Biochemist: How does a binder grip a surface where aromatic rings, which favor burial, sit among charged side chains that favor water? That is the problem at this site on YwsA, an uncharacterized Bacillus subtilis protein.

The target is: MDQFEAAYESYKARQTTADQENVPSGKEEIIAVRRNEEDNIIAVKTNTGRELDYPTALSEAKSGKLAHVDVFHKYGRDILRSEPDGIKENNLSELPDF

The starting minibinder is: SLLLLRRRFPMKKLSPKEQRMYNFMIGMYDRFLNLFVNMPDSELSLRFVRRFMYNYFRDRLDVLNSKDERFVNDLARRMVKSVWDEVMRRKQ

A model of the two together, with the target as the first chain:
Amino acid sequence: MDQFEAAYESYKARQTTADQENVPSGKEEIIAVRRNEEDNIIAVKTNTGRELDYPTALSEAKSGKLAHVDVFHKYGRDILRSEPDGIKENNLSELPDF
Amino acid sequence: SLLLLRRRFPMKKLSPKEQRMYNFMIGMYDRFLNLFVNMPDSELSLRFVRRFMYNYFRDRLDVLNSKDERFVNDLARRMVKSVWDEVMRRKQ
């Protein structure tokens, strides 16, 4: 494939529309996470006080209800990750435990 | 050169997996730079460069836990700034 992997798969099939949707409008922000012994996120806490288990957090992220995160599918499963906005404070990895 | 890039993005005491991720990421620097320098200015922005590079690393690396995510995000943030600054310098 190359030519820098077909300009990174034609920039992820025109992910430009997703780039326009990174502004929180009526979305909740994740402010803390709970991790298991393997450092995997098993729950999140929102700025409105809701505590969501991981499957629920995935569902809400897919519905666009959570700011600064998306869901990607790899290795046969869905994974909640920080959106690539370059703002350190928005990274799930930087959030405190609860 | 790879030596200069390692000096620009120094990292201490990497695990074997972190070393492989680091080497992969640093090794992509020039490919990002050459791609973006040749893009039309109208299609280029810091936000675009950041999202392109971040998504690329996340898709190509096995980022399966918060530790790997922190490593990739921290290095990527620094690389994005450096690539953007150099692209802007070359396009002035």

Structural biologist: Every structure and outcome here is computed, not measured. Each step alters the template, the best binder so far. Substituted residues are the binder's, and the partners they touch are the target's.

Biochemist: What does Asp59 to Gln do, in helix 3?

Structural biologist: The start has no reliable pose, so Asp59 has no assignable partners. Predicted affinity stays equally poor, and the binder remains unplaced.

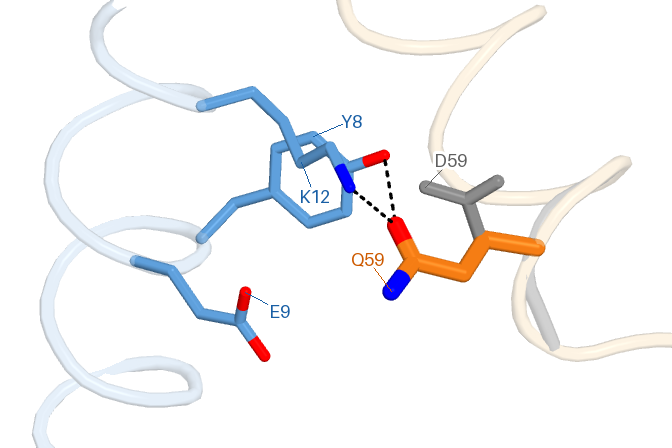
Asp59 to Gln near target Tyr8, Glu9 and Lys12, with the old side chain gray, the new orange and target residues blue. Dashes in these pictures mark polar contacts in a single prediction; the text counts only contacts that most of the models share.

Biochemist: And Tyr54 to Phe, in the same helix?

Structural biologist: Predicted affinity is just as low. Removing the hydroxyl does not settle the binder.

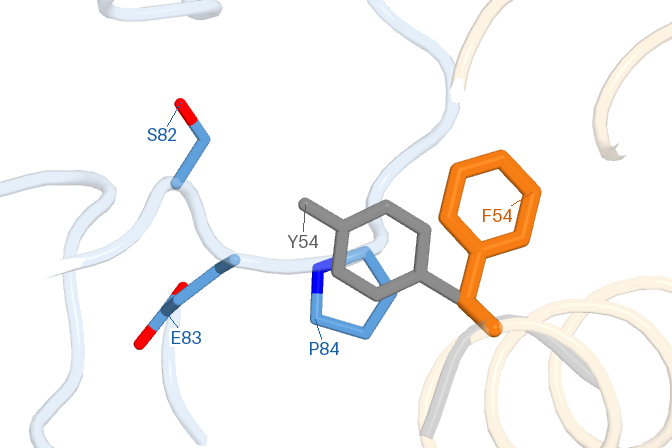
Tyr54 to Phe, with target Ser82, Glu83 and Pro84.

Biochemist: What about Asn55 to Met in helix 3, Asp62 to Trp in the following loop and Ser66 to His in helix 4?

Structural biologist: Predicted affinity is no better, and there are still no trustworthy contacts.

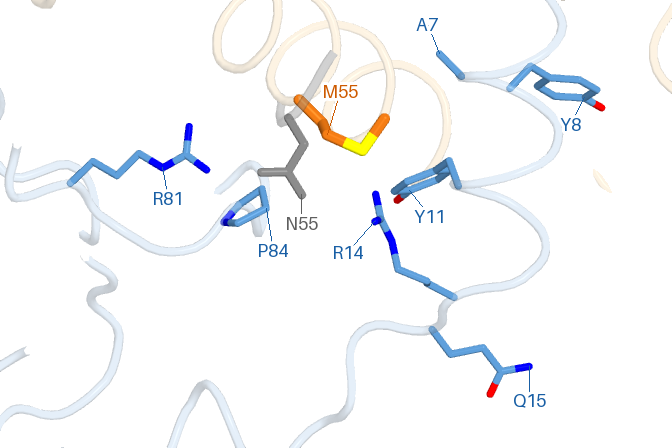
Asn55 to Met, with target Tyr8, Tyr11 and Arg81.

Biochemist: Leu4 to Ser in helix 1, with Leu64 to Asp in the loop?

Structural biologist: Making both positions polar leaves predicted affinity equally poor. The start remains the template.

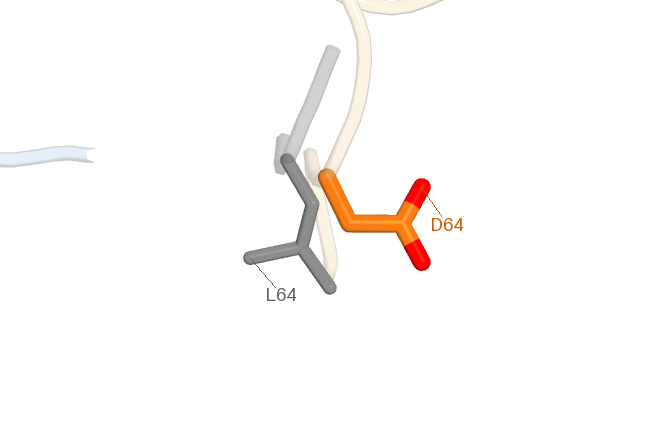
Leu64 to Asp, with no target residue near enough to draw.

Biochemist: Asn55 to Asp and Arg58 to Trp, both in helix 3?

Structural biologist: Predicted affinity rises sharply, a defined pose appears, and this becomes the template. Asp55 lies against Tyr8, Tyr11 and Phe72, hydrogen-bonds with both tyrosines and forms a salt bridge with Arg81. Trp58 rests on Phe72 and Arg81, with a backbone hydrogen bond to Lys74. An acid and a ring probably suit Arg81 better than an amide and another cation, but neither substitution can be credited alone.

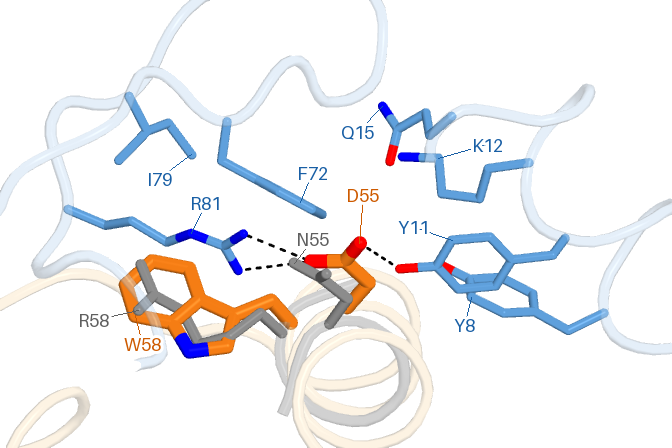
Asn55 to Asp and Arg58 to Trp, with target Tyr8, Tyr11, Phe72 and Arg81.

Biochemist: How does Arg70 to His fare, in helix 4?

Structural biologist: Arg70 bonds to the Ser93 backbone and pairs with Glu94. Predicted affinity holds about level. Histidine hydrogen-bonds to both, perhaps offsetting the lost salt bridges, here and between binder Asp74 and target Lys88. The template keeps arginine.

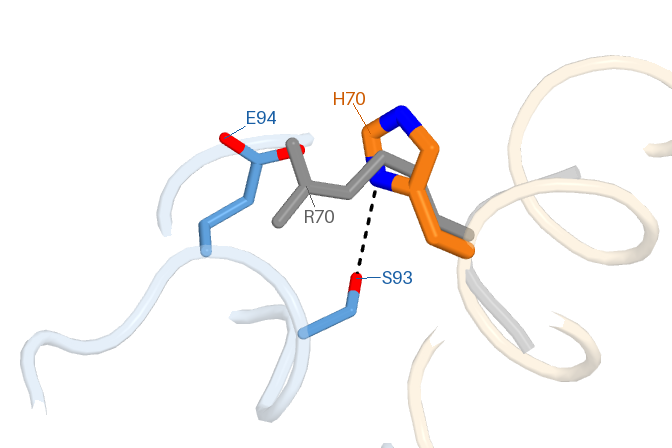
Arg70 to His, with target Ser93 and Glu94.

Biochemist: Gln19 to Glu, Trp58 to Tyr and Arg77 to Asp?

Structural biologist: Gln19, in helix 2, has no steady partner, Trp58 covers Phe72 and Arg81, and Arg77, in helix 4, leans on Gly86 and Lys88. Predicted affinity is about the same, so none is kept. Tyr58 reproduces tryptophan's contacts, suggesting another ring can serve. Asp77 only grazes Gly86, while binder Asp62 gains a salt bridge to the target's own Arg77.

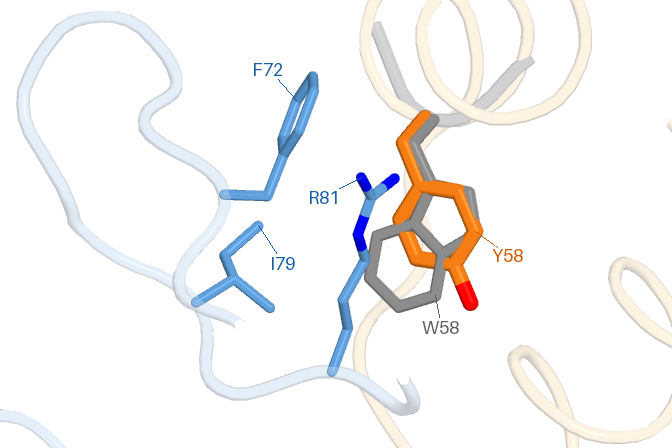
Trp58 to Tyr, with target Phe72, Ile79 and Arg81.

Biochemist: Suppose Trp58 to Tyr comes with Ser66 to Phe and Arg70 to Lys?

Structural biologist: Ser66 hydrogen-bonds with Arg35 and Asp39 and touches Ser93, a partner of binder Arg70. Predicted affinity falls steeply, and the pose becomes uncertain. Since tyrosine is tolerated in the previous step, I suspect phenylalanine's bulk in a polar niche, though lysine may contribute.

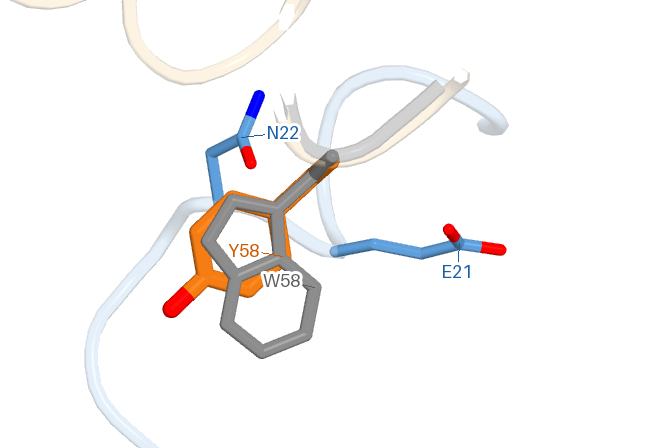
Trp58 to Tyr, with target Glu21 and Asn22.

Biochemist: Trp58 to Lys with Arg70 to Tyr?

Structural biologist: These replace the ring on Phe72 and Arg81 and the charge facing Glu94. Predicted affinity is far lower, with no dependable pose. Lysine may be repelled by Arg81, but its effect is not isolated.

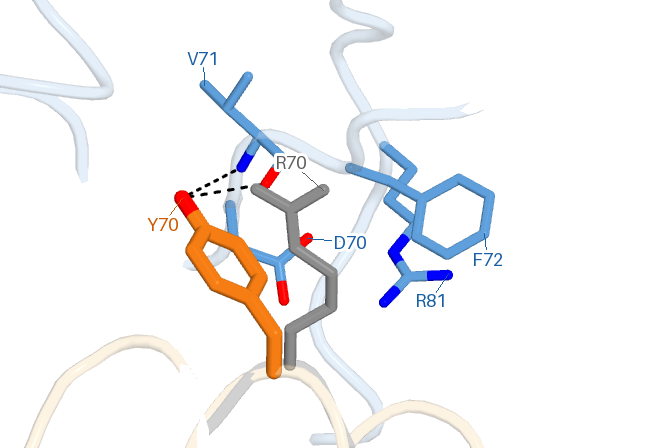
Arg70 to Tyr, with target Asp70, Phe72 and Arg81.

Biochemist: Met28 to Ala and Leu35 to Phe in helix 2, plus Arg51 to Leu in helix 3?

Structural biologist: Met28 and Leu35 touch Phe4, while Arg51 pairs with Asp70 and Glu83 but sits near positive Arg81. Predicted affinity hardly moves, and the template stands. Ala28 loses contact, Phe35 meets Ala7, and Leu51 meets Pro84 while keeping the backbone bond to Tyr11. New packing and reduced repulsion may balance the lost salt bridges.

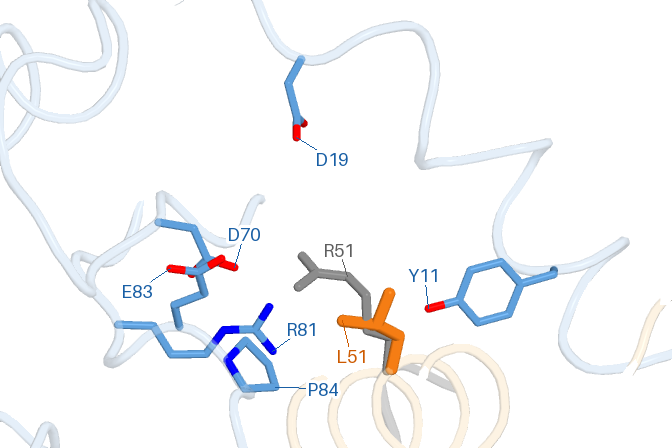
Arg51 to Leu, with target Tyr11, Asp70, Arg81, Glu83 and Pro84.

Biochemist: Asp55 to Tyr and Arg77 to Gln?

Structural biologist: Asp55 links the target's tyrosines with Arg81, and binder Arg77 lies along Gly86 and Lys88. Predicted affinity falls a long way, leaving no credible pose. A large neutral ring probably cannot replace that compact acid, although glutamine may share the blame.

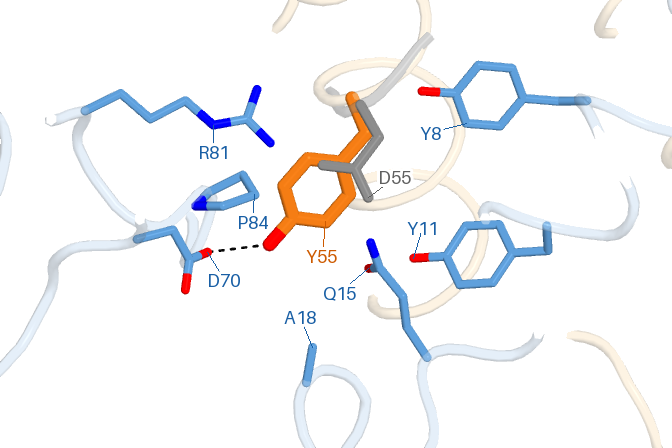
Asp55 to Tyr, with target Tyr8, Tyr11 and Arg81.

Biochemist: Asp55 to Met, Tyr56 to Ile and Arg60 to Glu, all in helix 3?

Structural biologist: Next to Asp55, binder Tyr56 contacts Phe4, Glu5 and Tyr8, and Arg60 pairs with Glu5 and Glu9. Predicted affinity is lower, and the pose shifts. Met55 retains only Tyr11, Ile56 only Phe4, and Glu60 just brushes Gln3. Losing their hydrogen bonds and salt bridges is the likely cost.

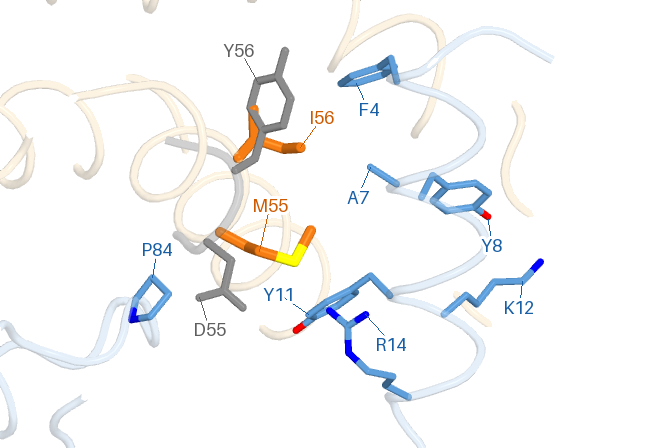
Asp55 to Met and Tyr56 to Ile, with target Phe4, Tyr8 and Tyr11.

Biochemist: Asp62 to Tyr, in the loop?

Structural biologist: Asp62 scarcely reaches Lys74. Predicted affinity is essentially unchanged, so aspartate stays. Tyrosine makes the same glancing contact, suggesting a peripheral position.

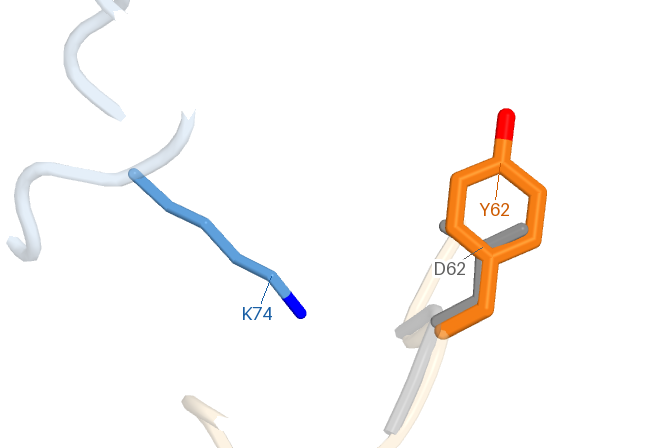
Asp62 to Tyr, with target Lys74.

Biochemist: Phe48 to Gln and Asp59 to Gln in helix 3, with Asn65 to His in the loop?

Structural biologist: Phe48 has no lasting partner. Asp59 contacts Tyr8, Phe72 and Lys74 and pairs with Lys12, while Asn65 meets Glu38, Asp39 and Asn40. Predicted affinity rises, and all three enter the template. Gln59 exchanges the Lys12 salt bridge for a hydrogen bond, His65 gains one to Asn40, and binder Glu69 gains one to Ser93. These bonds may help, but the contributions cannot be separated.

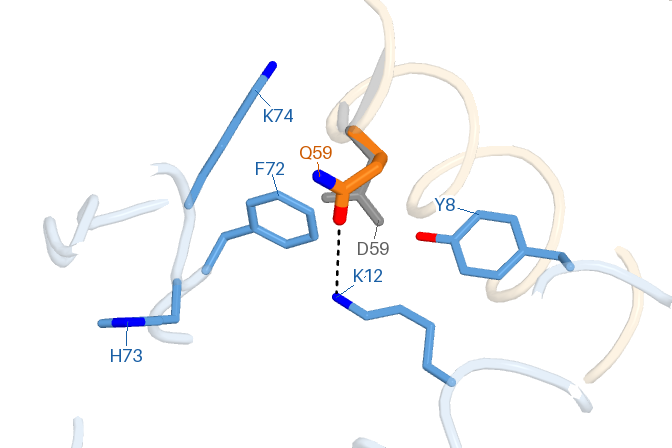
Asp59 to Gln, with target Tyr8, Lys12, Phe72 and Lys74.

Biochemist: What about Arg77 to Gln alone?

Structural biologist: The arginine touches Gly86 and Lys88, despite sharing lysine's charge. Predicted affinity falls. Glutamine bonds to the Gly86 backbone but leaves Lys88, and binder Glu69 loses its Ser93 bond. Reach may matter, yet the shorter aspartate is tolerated alongside other substitutions, so the contacts do not fully explain this.

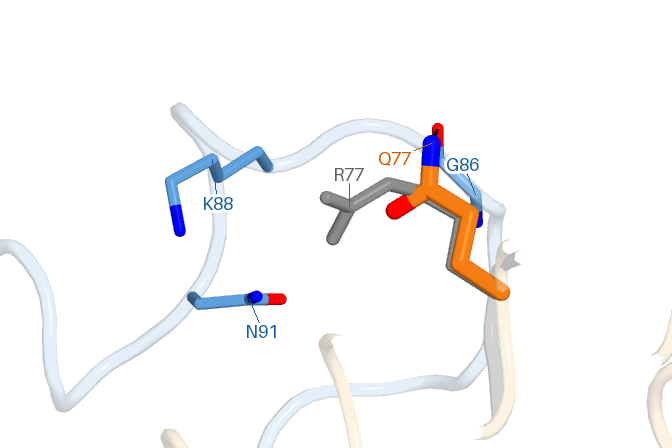
Arg77 to Gln, with target Gly86, Lys88 and Asn91.

Biochemist: And His65 to Ser?

Structural biologist: His65 touches Asp39 and bonds to Asn40 and the Glu38 backbone. Predicted affinity is higher, and serine joins the template. It gives up Glu38, stays against Asp39 and makes a backbone hydrogen bond with Asn40, while binder Ser66 settles against Ser93. A smaller residue may seat this loop more comfortably.

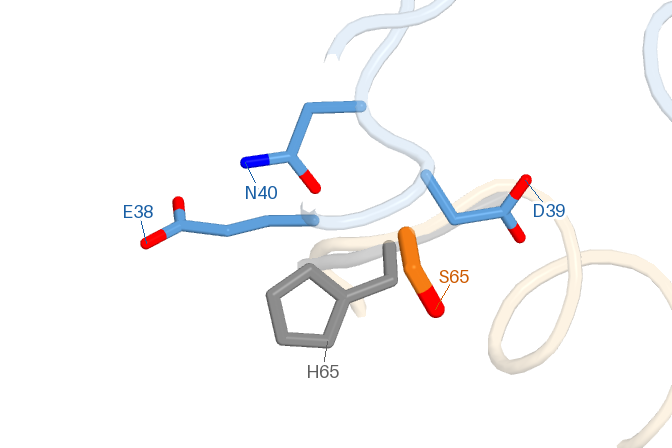
His65 to Ser, with target Glu38, Asp39 and Asn40.

Biochemist: Asp62 to Gly with Arg77 to Asn?

Structural biologist: Asp62 skims target Lys74 and Arg77, while the binder's Arg77 rests on Gly86 and Lys88. Predicted affinity is much lower, and no clear pose survives. Glycine may loosen the loop while asparagine sacrifices packing, but either could dominate.

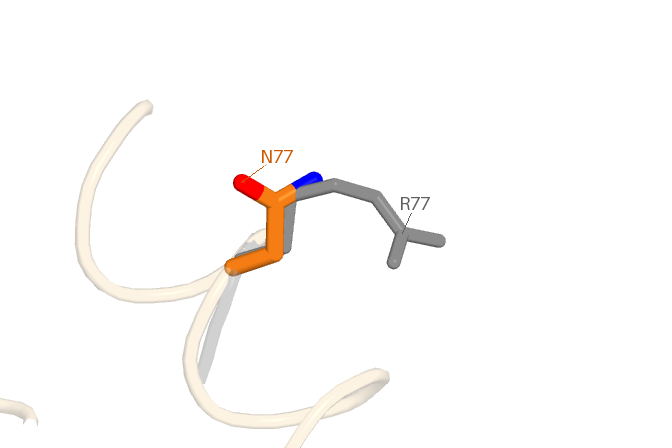
Arg77 to Asn, with no target residue near enough to draw.

Biochemist: Which design is best overall?

Structural biologist: The template carrying Gln48, Asp55, Trp58, Gln59 and Ser65, whose predicted affinity is far higher than the start's.

Its sequence is: SLLLLRRRFPMKKLSPKEQRMYNFMIGMYDRFLNLFVNMPDSELSLRQVRRFMYDYFWQRLDVLSSKDERFVNDLARRMVKSVWDEVMRRKQ

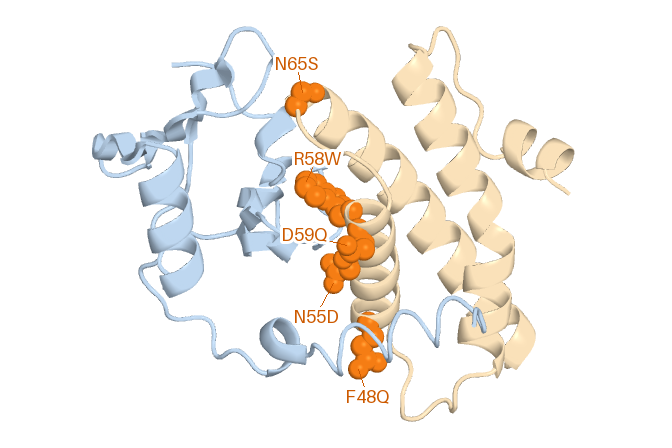
The final complex, with the target pale blue, the binder pale orange and side chains that differ from the start as orange spheres.

Biochemist: So what does this target want from a binder?

Structural biologist: The predictions favor an interface centered on helix 3: a compact acid at 55 for target Tyr11 and Arg81, a ring at 58 for Phe72 and Arg81, aromatics at 52 and 56 against Phe4 and Tyr8, and a cation at 60 for Glu5. Further along, they favor small polar residues at 65 and 66 beside target Asp39, a hydrogen-bond donor at 70 for Ser93 and Glu94, and arginine over glutamine at 77. They argue against large neutral residues at 55, lysine at 58, an acid at 60, glycine at 62 and bulk at 66, though each of those warnings comes from combined substitutions.